The target was a conserved plasmid protein from Treponema primitia, or possibly one domain of it.

Target sequence: MGYEIRFLDSALEDVDSIIVYLSQFYPSTPQKFLDALERCTVNLKNNPVMYALYPDNPAFRRVVLSDYLVFYKVDEEKSLVEIYRILHGSRNLSQNIPEQGSQ

The site was a largely helical surface with an adjoining strand, offering both hydrophobic and charged side chains. The binder was a nanobody, numbered sequentially along its chain rather than by an antibody scheme.

Starting sequence: QVQLQESGGGLVAAGGSLRLSCAASGNYGNLLLMGWYRQAPGKERELVASIAKSGELIYADSVKGRFTISRDNAKNTVYLAMASLKPEDTAVYYCAALVWTYRLRPDIRLSVEFYWGQGTQVTVSS

This is the structural model for those sequences.
């Protein structure tokens, strides 16, 4: 009865961009990022409320993943964790995360 | 599987030009990027230039303004036009392609797969 993880298209596009960016460093760098993301998804399957609510928009929860922030919502009716965005921590988060009450 | 075939390397005098090409065959429709890395003796393999599926271009600082990456989608080929070559550009140049597995099979572990060509030698004489 664990939760399922779903990456929204926006999050998949974020991952694509991160992998392309990280490919300019060592060839192992994109894989290290994906390993960390996979560990995050295992944690979320076991405990979807493990990470704190995002104060600026509590409709989301936030995971710190190295230099990146993972924003997700929990759909309790569907037993589903939806990953919305994966953003570099230096970015302007208010411009990239839907405000409270957004769809 | 993606297979990469490079061509265009060789010996050239400083200030000269070369054009490398890399043709991809196999399951190339899922590639996130294609590009060129290089490795000089005693050094680590480093990115030279890449072009993402989106069209985004990345160049190493050391080659900006001198090298141009381009893509011919009809031939599944990327090109590296190298101008104003310097002796420090001497290296084996490797074509590379990259995909991450979620795009292929979302039910398996998250991983990136690099595909590498065999390499082509570029030697710039002073």
């Amino acid at each position: 009865m664990g939760y399922e993880i779903r990456f929204l298209d926006s999050a998949l596009e974020d991952v694509d961009s991160i992998i392309v960016y990280l490919s300019q460093f060592y060839p192992s760098t994109p894989q290290k990022f994906l390993d960390a993301l996979e560990r995050c998804t295992v944690n979320l399957k076991n405990n979807p409320v493990m990470y704190a609510l995002y104060p600026d928009n509590p409709a989301f929860r936030r995971v710190v993943l190295s230099d990146y922030l993972v924003f997700y919502k929990v759909d309790e009716e569907k037993s589903l964790v939806e990953i919305y965005r994966i953003l570099h921590g230096s970015r302007n988060l208010s411009q990239n995360i839907p405000e409270q009450g957004s769809q | 599987q993606v297979q990469l075939q490079e061509s265009g390397g060789g010996l050239v005098a400083a200030g000269g030009s070369l054009r490398l090409s890399c043709a991809a065959s196999g399951n190339y429709g899922n590639l996130l990027l294609m590009g060129w890395y290089r490795q000089a003796p005693g050094k680590e393999r480093e990115l030279v230039a890449s072009i993402a599926k989106s069209g985004e271009l990345i160049y190493a600082d050391s080659v900006k303004g001198r090298f141009t990456i381009s893509r011919d989608n009809a031939k599944n080929t990327v090109y590296l036009a190298m101008a104003s070559l310097k002796p420090e550009d001497t290296a084996v140049y490797y074509c590379a392609a990259l995909v991450w597995t979620y795009r292929l099979r979302p039910d398996i572990r998250l991983s990136v797969e690099f595909y590498w060509g065999q390499g082509t030698q570029v030697t710039v004489s002073s």

All structures were predicted, and every verdict on binding came from scoring their interfaces, not from measurement. Each mutant was built on and compared with the template, the best design up to that point. Substitutions always refer to the binder.

The first mutant, L98->E/L110->I in CDR3, was predicted to destabilize the complex severely. L98 had rested against target I19, while L110 lay against target L37 and E38 and formed backbone hydrogen bonds with Q31 and E38. The mutant could not be placed reliably. A carboxylate beside hydrophobic I19 was a plausible cause, though branching at 110 could also have disturbed the backbone.

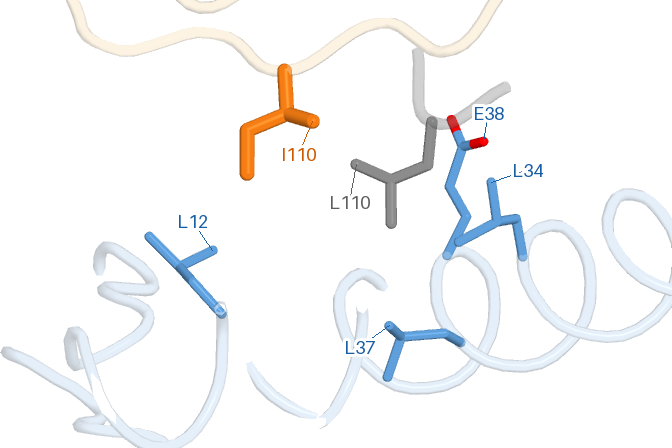
L110->I, overlaid on the starting pose near target L34, L37 and E38, with the old side chain gray, the new one orange and target residues blue. The close-ups each come from a single predicted structure, whose polar contacts are dashed; some don't hold up in repeat predictions, and the text doesn't count them.

With W100->Y/L104->R in CDR3, computed binding went up. Tyrosine kept tryptophan's contacts with target V15, I19 and L34 but gave up L12 and a hydrogen bond to D16. Neither residue at 104 engaged the target steadily. Elsewhere, binder D107 paired with target K45, I108 reached F7 and L110 reached L34, while salt bridges from R103 to D16 and R109 to D35 disappeared. The smaller ring may have let the loop settle differently. This mutant became the template.

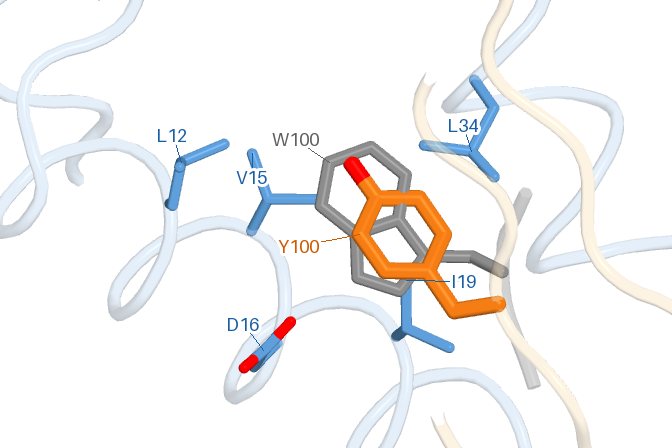
W100->Y among target L12, V15, D16, I19 and L34.

L33->Y/A52->V, in CDR1 and CDR2, came out far behind in the prediction. Both original side chains had touched target V20, and the mutant had no dependable binding pose. Enlarging both around the same valine probably crowded it.

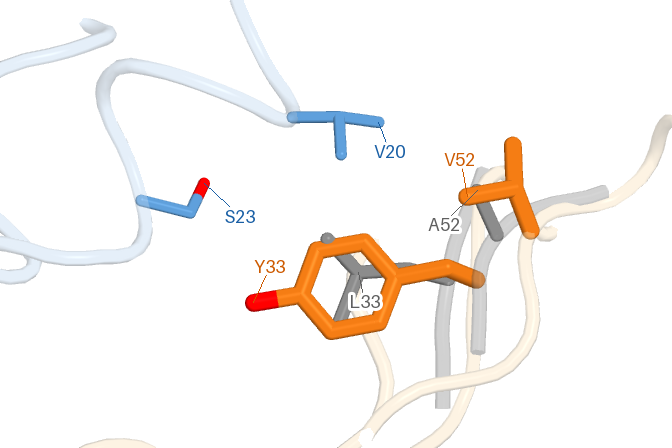
L33->Y and A52->V beside target V20 and S23.

R105->K/V112->S in CDR3 left computed binding about level, and the template was kept. Either basic residue at 105 only grazed target E4. Serine lost valine's contacts with target I19, P30 and L34, but retained the backbone hydrogen bond to Q31 and added another hydrogen bond to it, perhaps compensating for the lost packing.

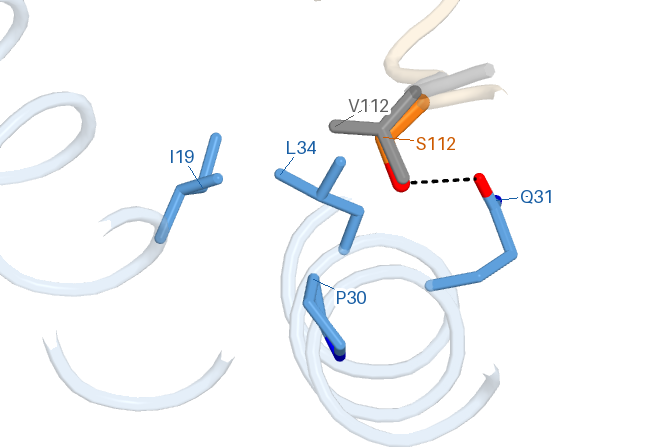
V112->S near target I19, P30, Q31 and L34.

The CDR3 mutant R109->K/F114->L was inferior by the score. Lysine did not maintain arginine's salt bridge with target E38, and leucine lost phenylalanine's contact with target P27. Aromatic rings stack well against proline, so either loss could have mattered. A new contact between binder I58 and target Q24 did not make up the difference.

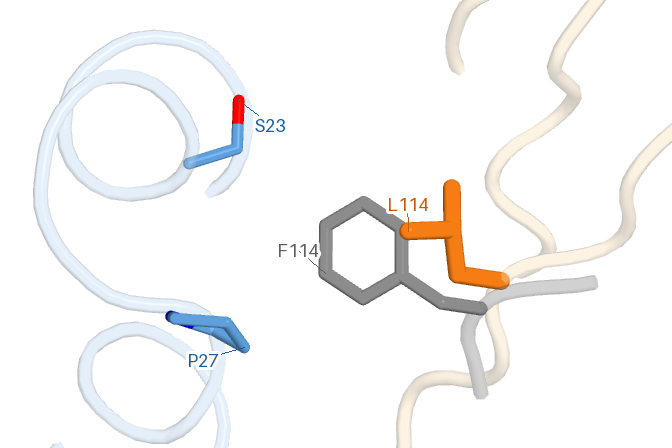
F114->L beside target S23 and P27.

L32->I/R104->S made little difference to the prediction and was not retained. In CDR1, L32 had spanned target D16, I19 and V20, whereas isoleucine held only I19, which appeared to be enough here. Position 104 stayed free of steady contact.

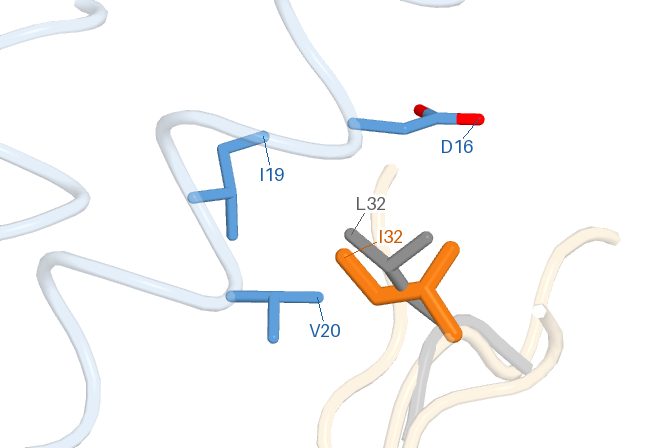
L32->I beside target D16, I19 and V20.

V99->A/S111->R in CDR3 scored about the same as the template, which stayed in place. Position 99 had no persistent partner before or after. S111 had only skimmed target Q31 and L34, while arginine formed salt bridges with D35 and E38, and binder I58 picked up Q24. Exposed ion pairs may have contributed little, or the alanine may have offset them.

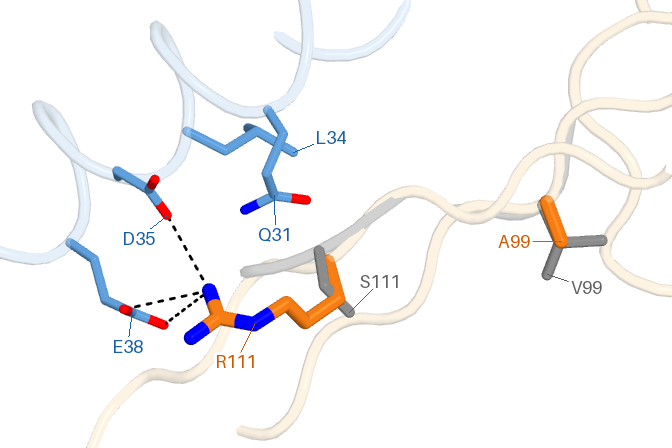
S111->R and V99->A, with target Q31, L34, D35 and E38.

L32->N/I108->Y was predicted to impair binding. Polar asparagine scarcely reached target D16 and I19 and lost V20. In CDR3, tyrosine kept isoleucine's contacts with target I5 and T41 but lost F7. Binder A52 and L98 also lost their packing, and L110 its hydrogen bond to Q31. Despite new hydrogen bonds to target S17 and S23 and an L33 contact with I19, the hydrophobic fit seemed poorer.

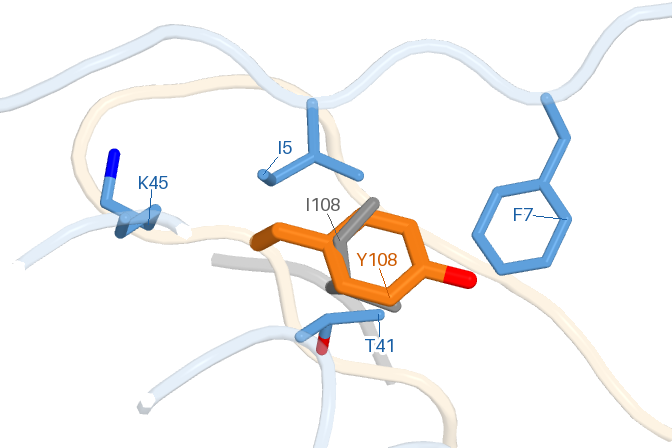
I108->Y near target I5, F7, T41 and K45.

Computed binding went down with Y102->L/D107->E in CDR3. Y102 had covered target F7 and L12, but the smaller leucine only brushed L12. Glutamate kept aspartate's charge yet lost the salt bridge with target K45, suggesting that side-chain length mattered at 107.

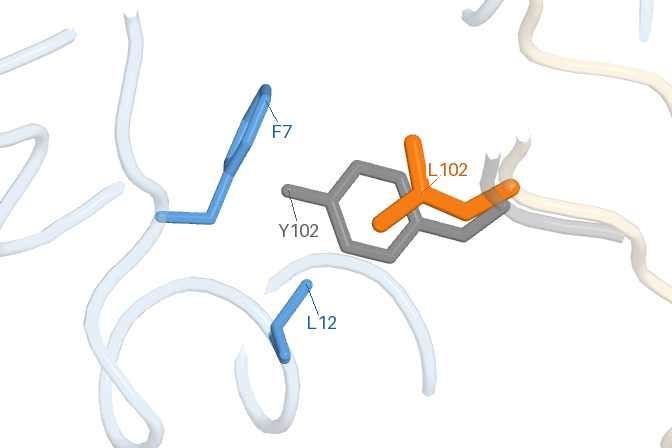
Y102->L beside target F7 and L12.

Y100->L/D107->P came out behind in the prediction. Leucine retained target L34 but not the V15 and I19 contacts of the broader tyrosine ring. Proline could not pair with target K45 and would also have constrained the loop. The two costs could not be separated.

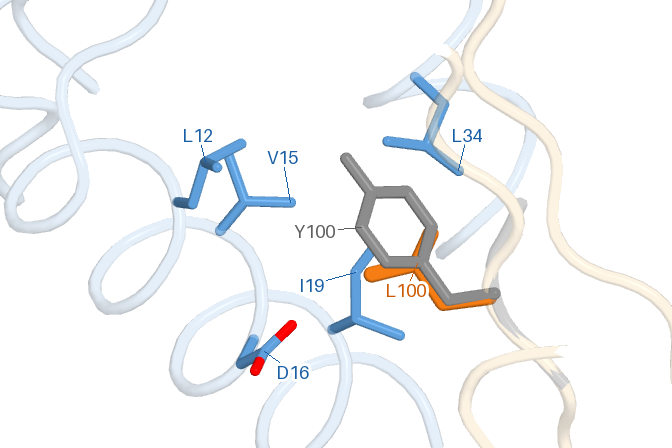
Y100->L among target L12, V15, D16, I19 and L34.

L33->V/S111->R was superior by the score and became the template. Valine touched target V20 as leucine had, and this time arginine, like serine, only skirted Q31 and L34. Binder I58 lost V20 and V112 lost L34, so the contacts did not explain the gain. The earlier neutral result with R111 hinted at a role for the smaller valine, but that mutant had also carried V99->A.

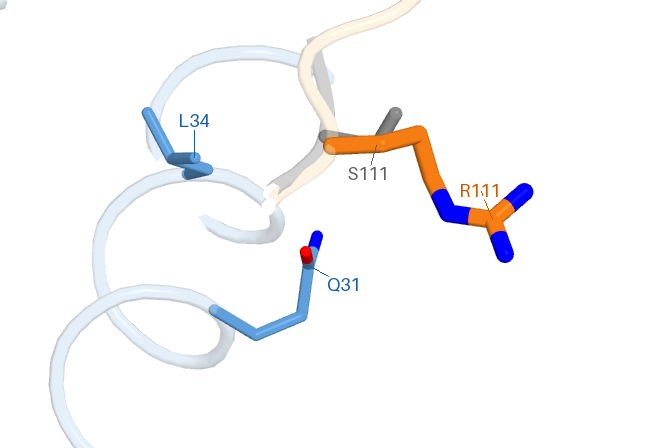
S111->R near target Q31 and L34.

L32->I/I58->N was predicted to destabilize the complex greatly. Isoleucine at 32 again kept only target I19, and asparagine in CDR2 largely withdrew from Q24. Binder L110 lost its hydrogen bond to E38, and R104 approached the like charge of target R6, although V112 regained L34. Since L32->I had been tolerated on the previous template, I58->N was the likelier cause.

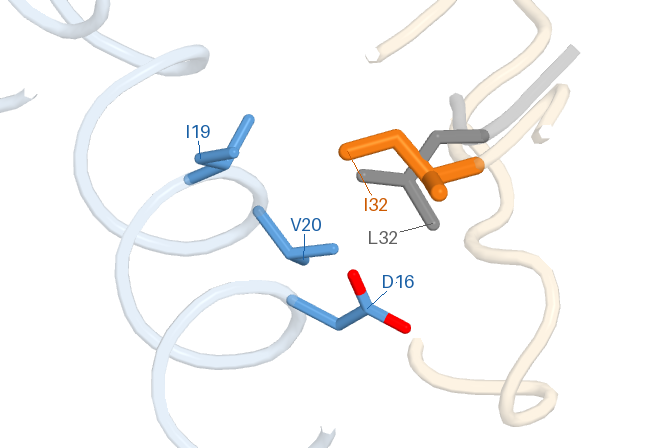
L32->I with target D16, I19 and V20.

With A52->I/R111->Y, computed binding fell sharply. Isoleucine still met target V20, and tyrosine stayed as peripheral to Q31 and L34 as arginine. Binder V112 picked up L34, but I108 lost T41 and L110 lost its hydrogen bond to Q31. Extra bulk at 52 may have displaced the binder, consistent with the earlier A52->V mutant, though neither isolated this position.

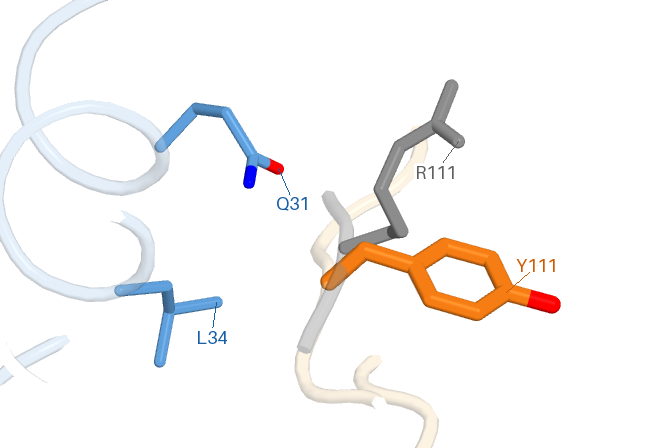
R111->Y beside target Q31 and L34.

Y102->R/R104->L was predicted to improve binding and was carried forward. Arginine at 102 kept contact with target L12 but released F7. R104, which in this template formed a salt bridge with target E4, gave way to a leucine lying against both F7 and L12. Coverage of that hydrophobic patch thus shifted along CDR3, apparently outweighing the lost ion pair.

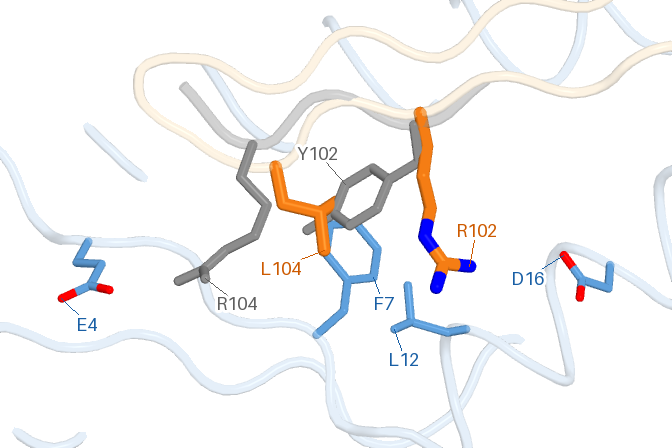
Y102->R and R104->L near target E4, F7, L12 and D16.

R102->P/F114->L was far inferior by the score. The template's residues had contacted target L12 and P27, respectively, and no trustworthy pose emerged for the mutant. Proline may have distorted CDR3, compounding the removal of the aromatic ring beside P27.

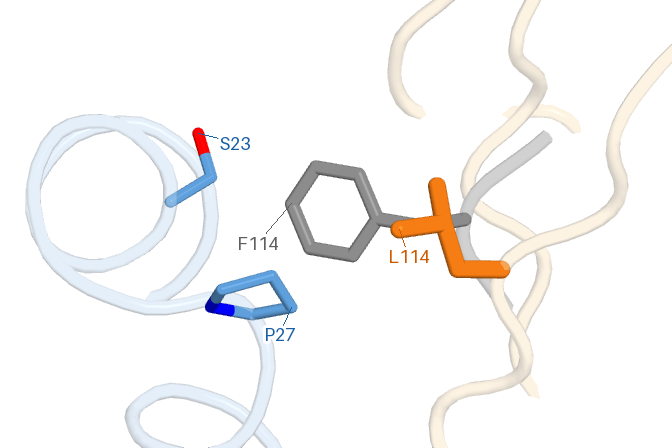
F114->L with target S23 and P27.

Y100->P/R102->S was predicted to impair binding heavily. Proline lost tyrosine's contacts with target I19 and L34, and serine lost L12. Binder V112 gained L34, but E56 parted from V20, R105 from E4 and I108 from I5. Removing both large side chains probably unseated the loop.

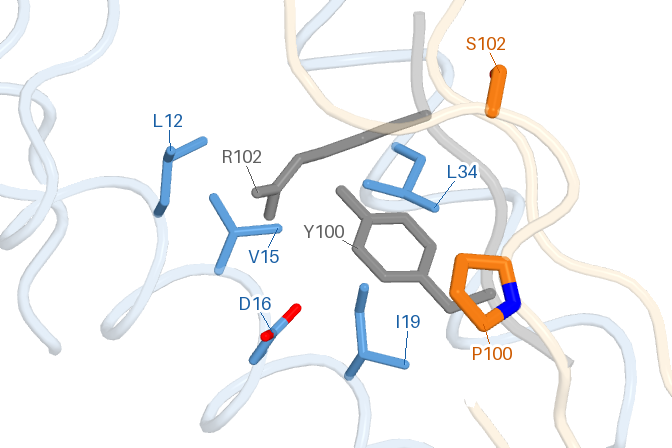
Y100->P and R102->S among target L12, V15, D16, I19 and L34.

The best design overall was the Y102->R/R104->L mutant, which came out far ahead of the start, with a confidently predicted interface. Position 104 had returned to its original leucine, leaving L33->V/W100->Y/Y102->R/S111->R as the net change. In this model R111 did form salt bridges with target D35 and E38.

Final sequence: QVQLQESGGGLVAAGGSLRLSCAASGNYGNLLVMGWYRQAPGKERELVASIAKSGELIYADSVKGRFTISRDNAKNTVYLAMASLKPEDTAVYYCAALVYTRRLRPDIRLRVEFYWGQGTQVTVSS

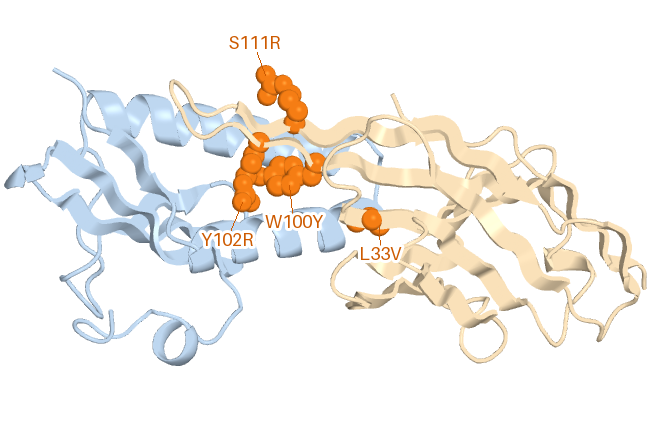
The final complex, with the target pale blue, the binder pale orange and side chains differing from the start as orange spheres.

The predictions favored a binder that covered the target's hydrophobic surface with closely sized side chains, although the paired substitutions left individual contributions uncertain. Around target I19 and L34, that meant tyrosine at binder 100, supported by L98 and L110. Target V20 suited a nonpolar residue at 32, valine at 33 and small alanine at 52. Binder L104 and I108 covered target F7, the long side chain at 102 helped cover L12, I58 met Q24, and an aromatic ring at 114 suited P27.

The favored polar contacts were backbone hydrogen bonds from binder L110 to target Q31 and E38 and from V112 to Q31, together with aspartate at 107 facing K45. Serine was tolerated at 112, and additional salt bridges did not reliably raise computed binding. The changes to avoid, judging by the mutants that contained them, were greater bulk at 52 or 108, a negative charge at 98, asparagine at 32 or 58, leucine at 100 or 114, and proline at 100, 102 or 107.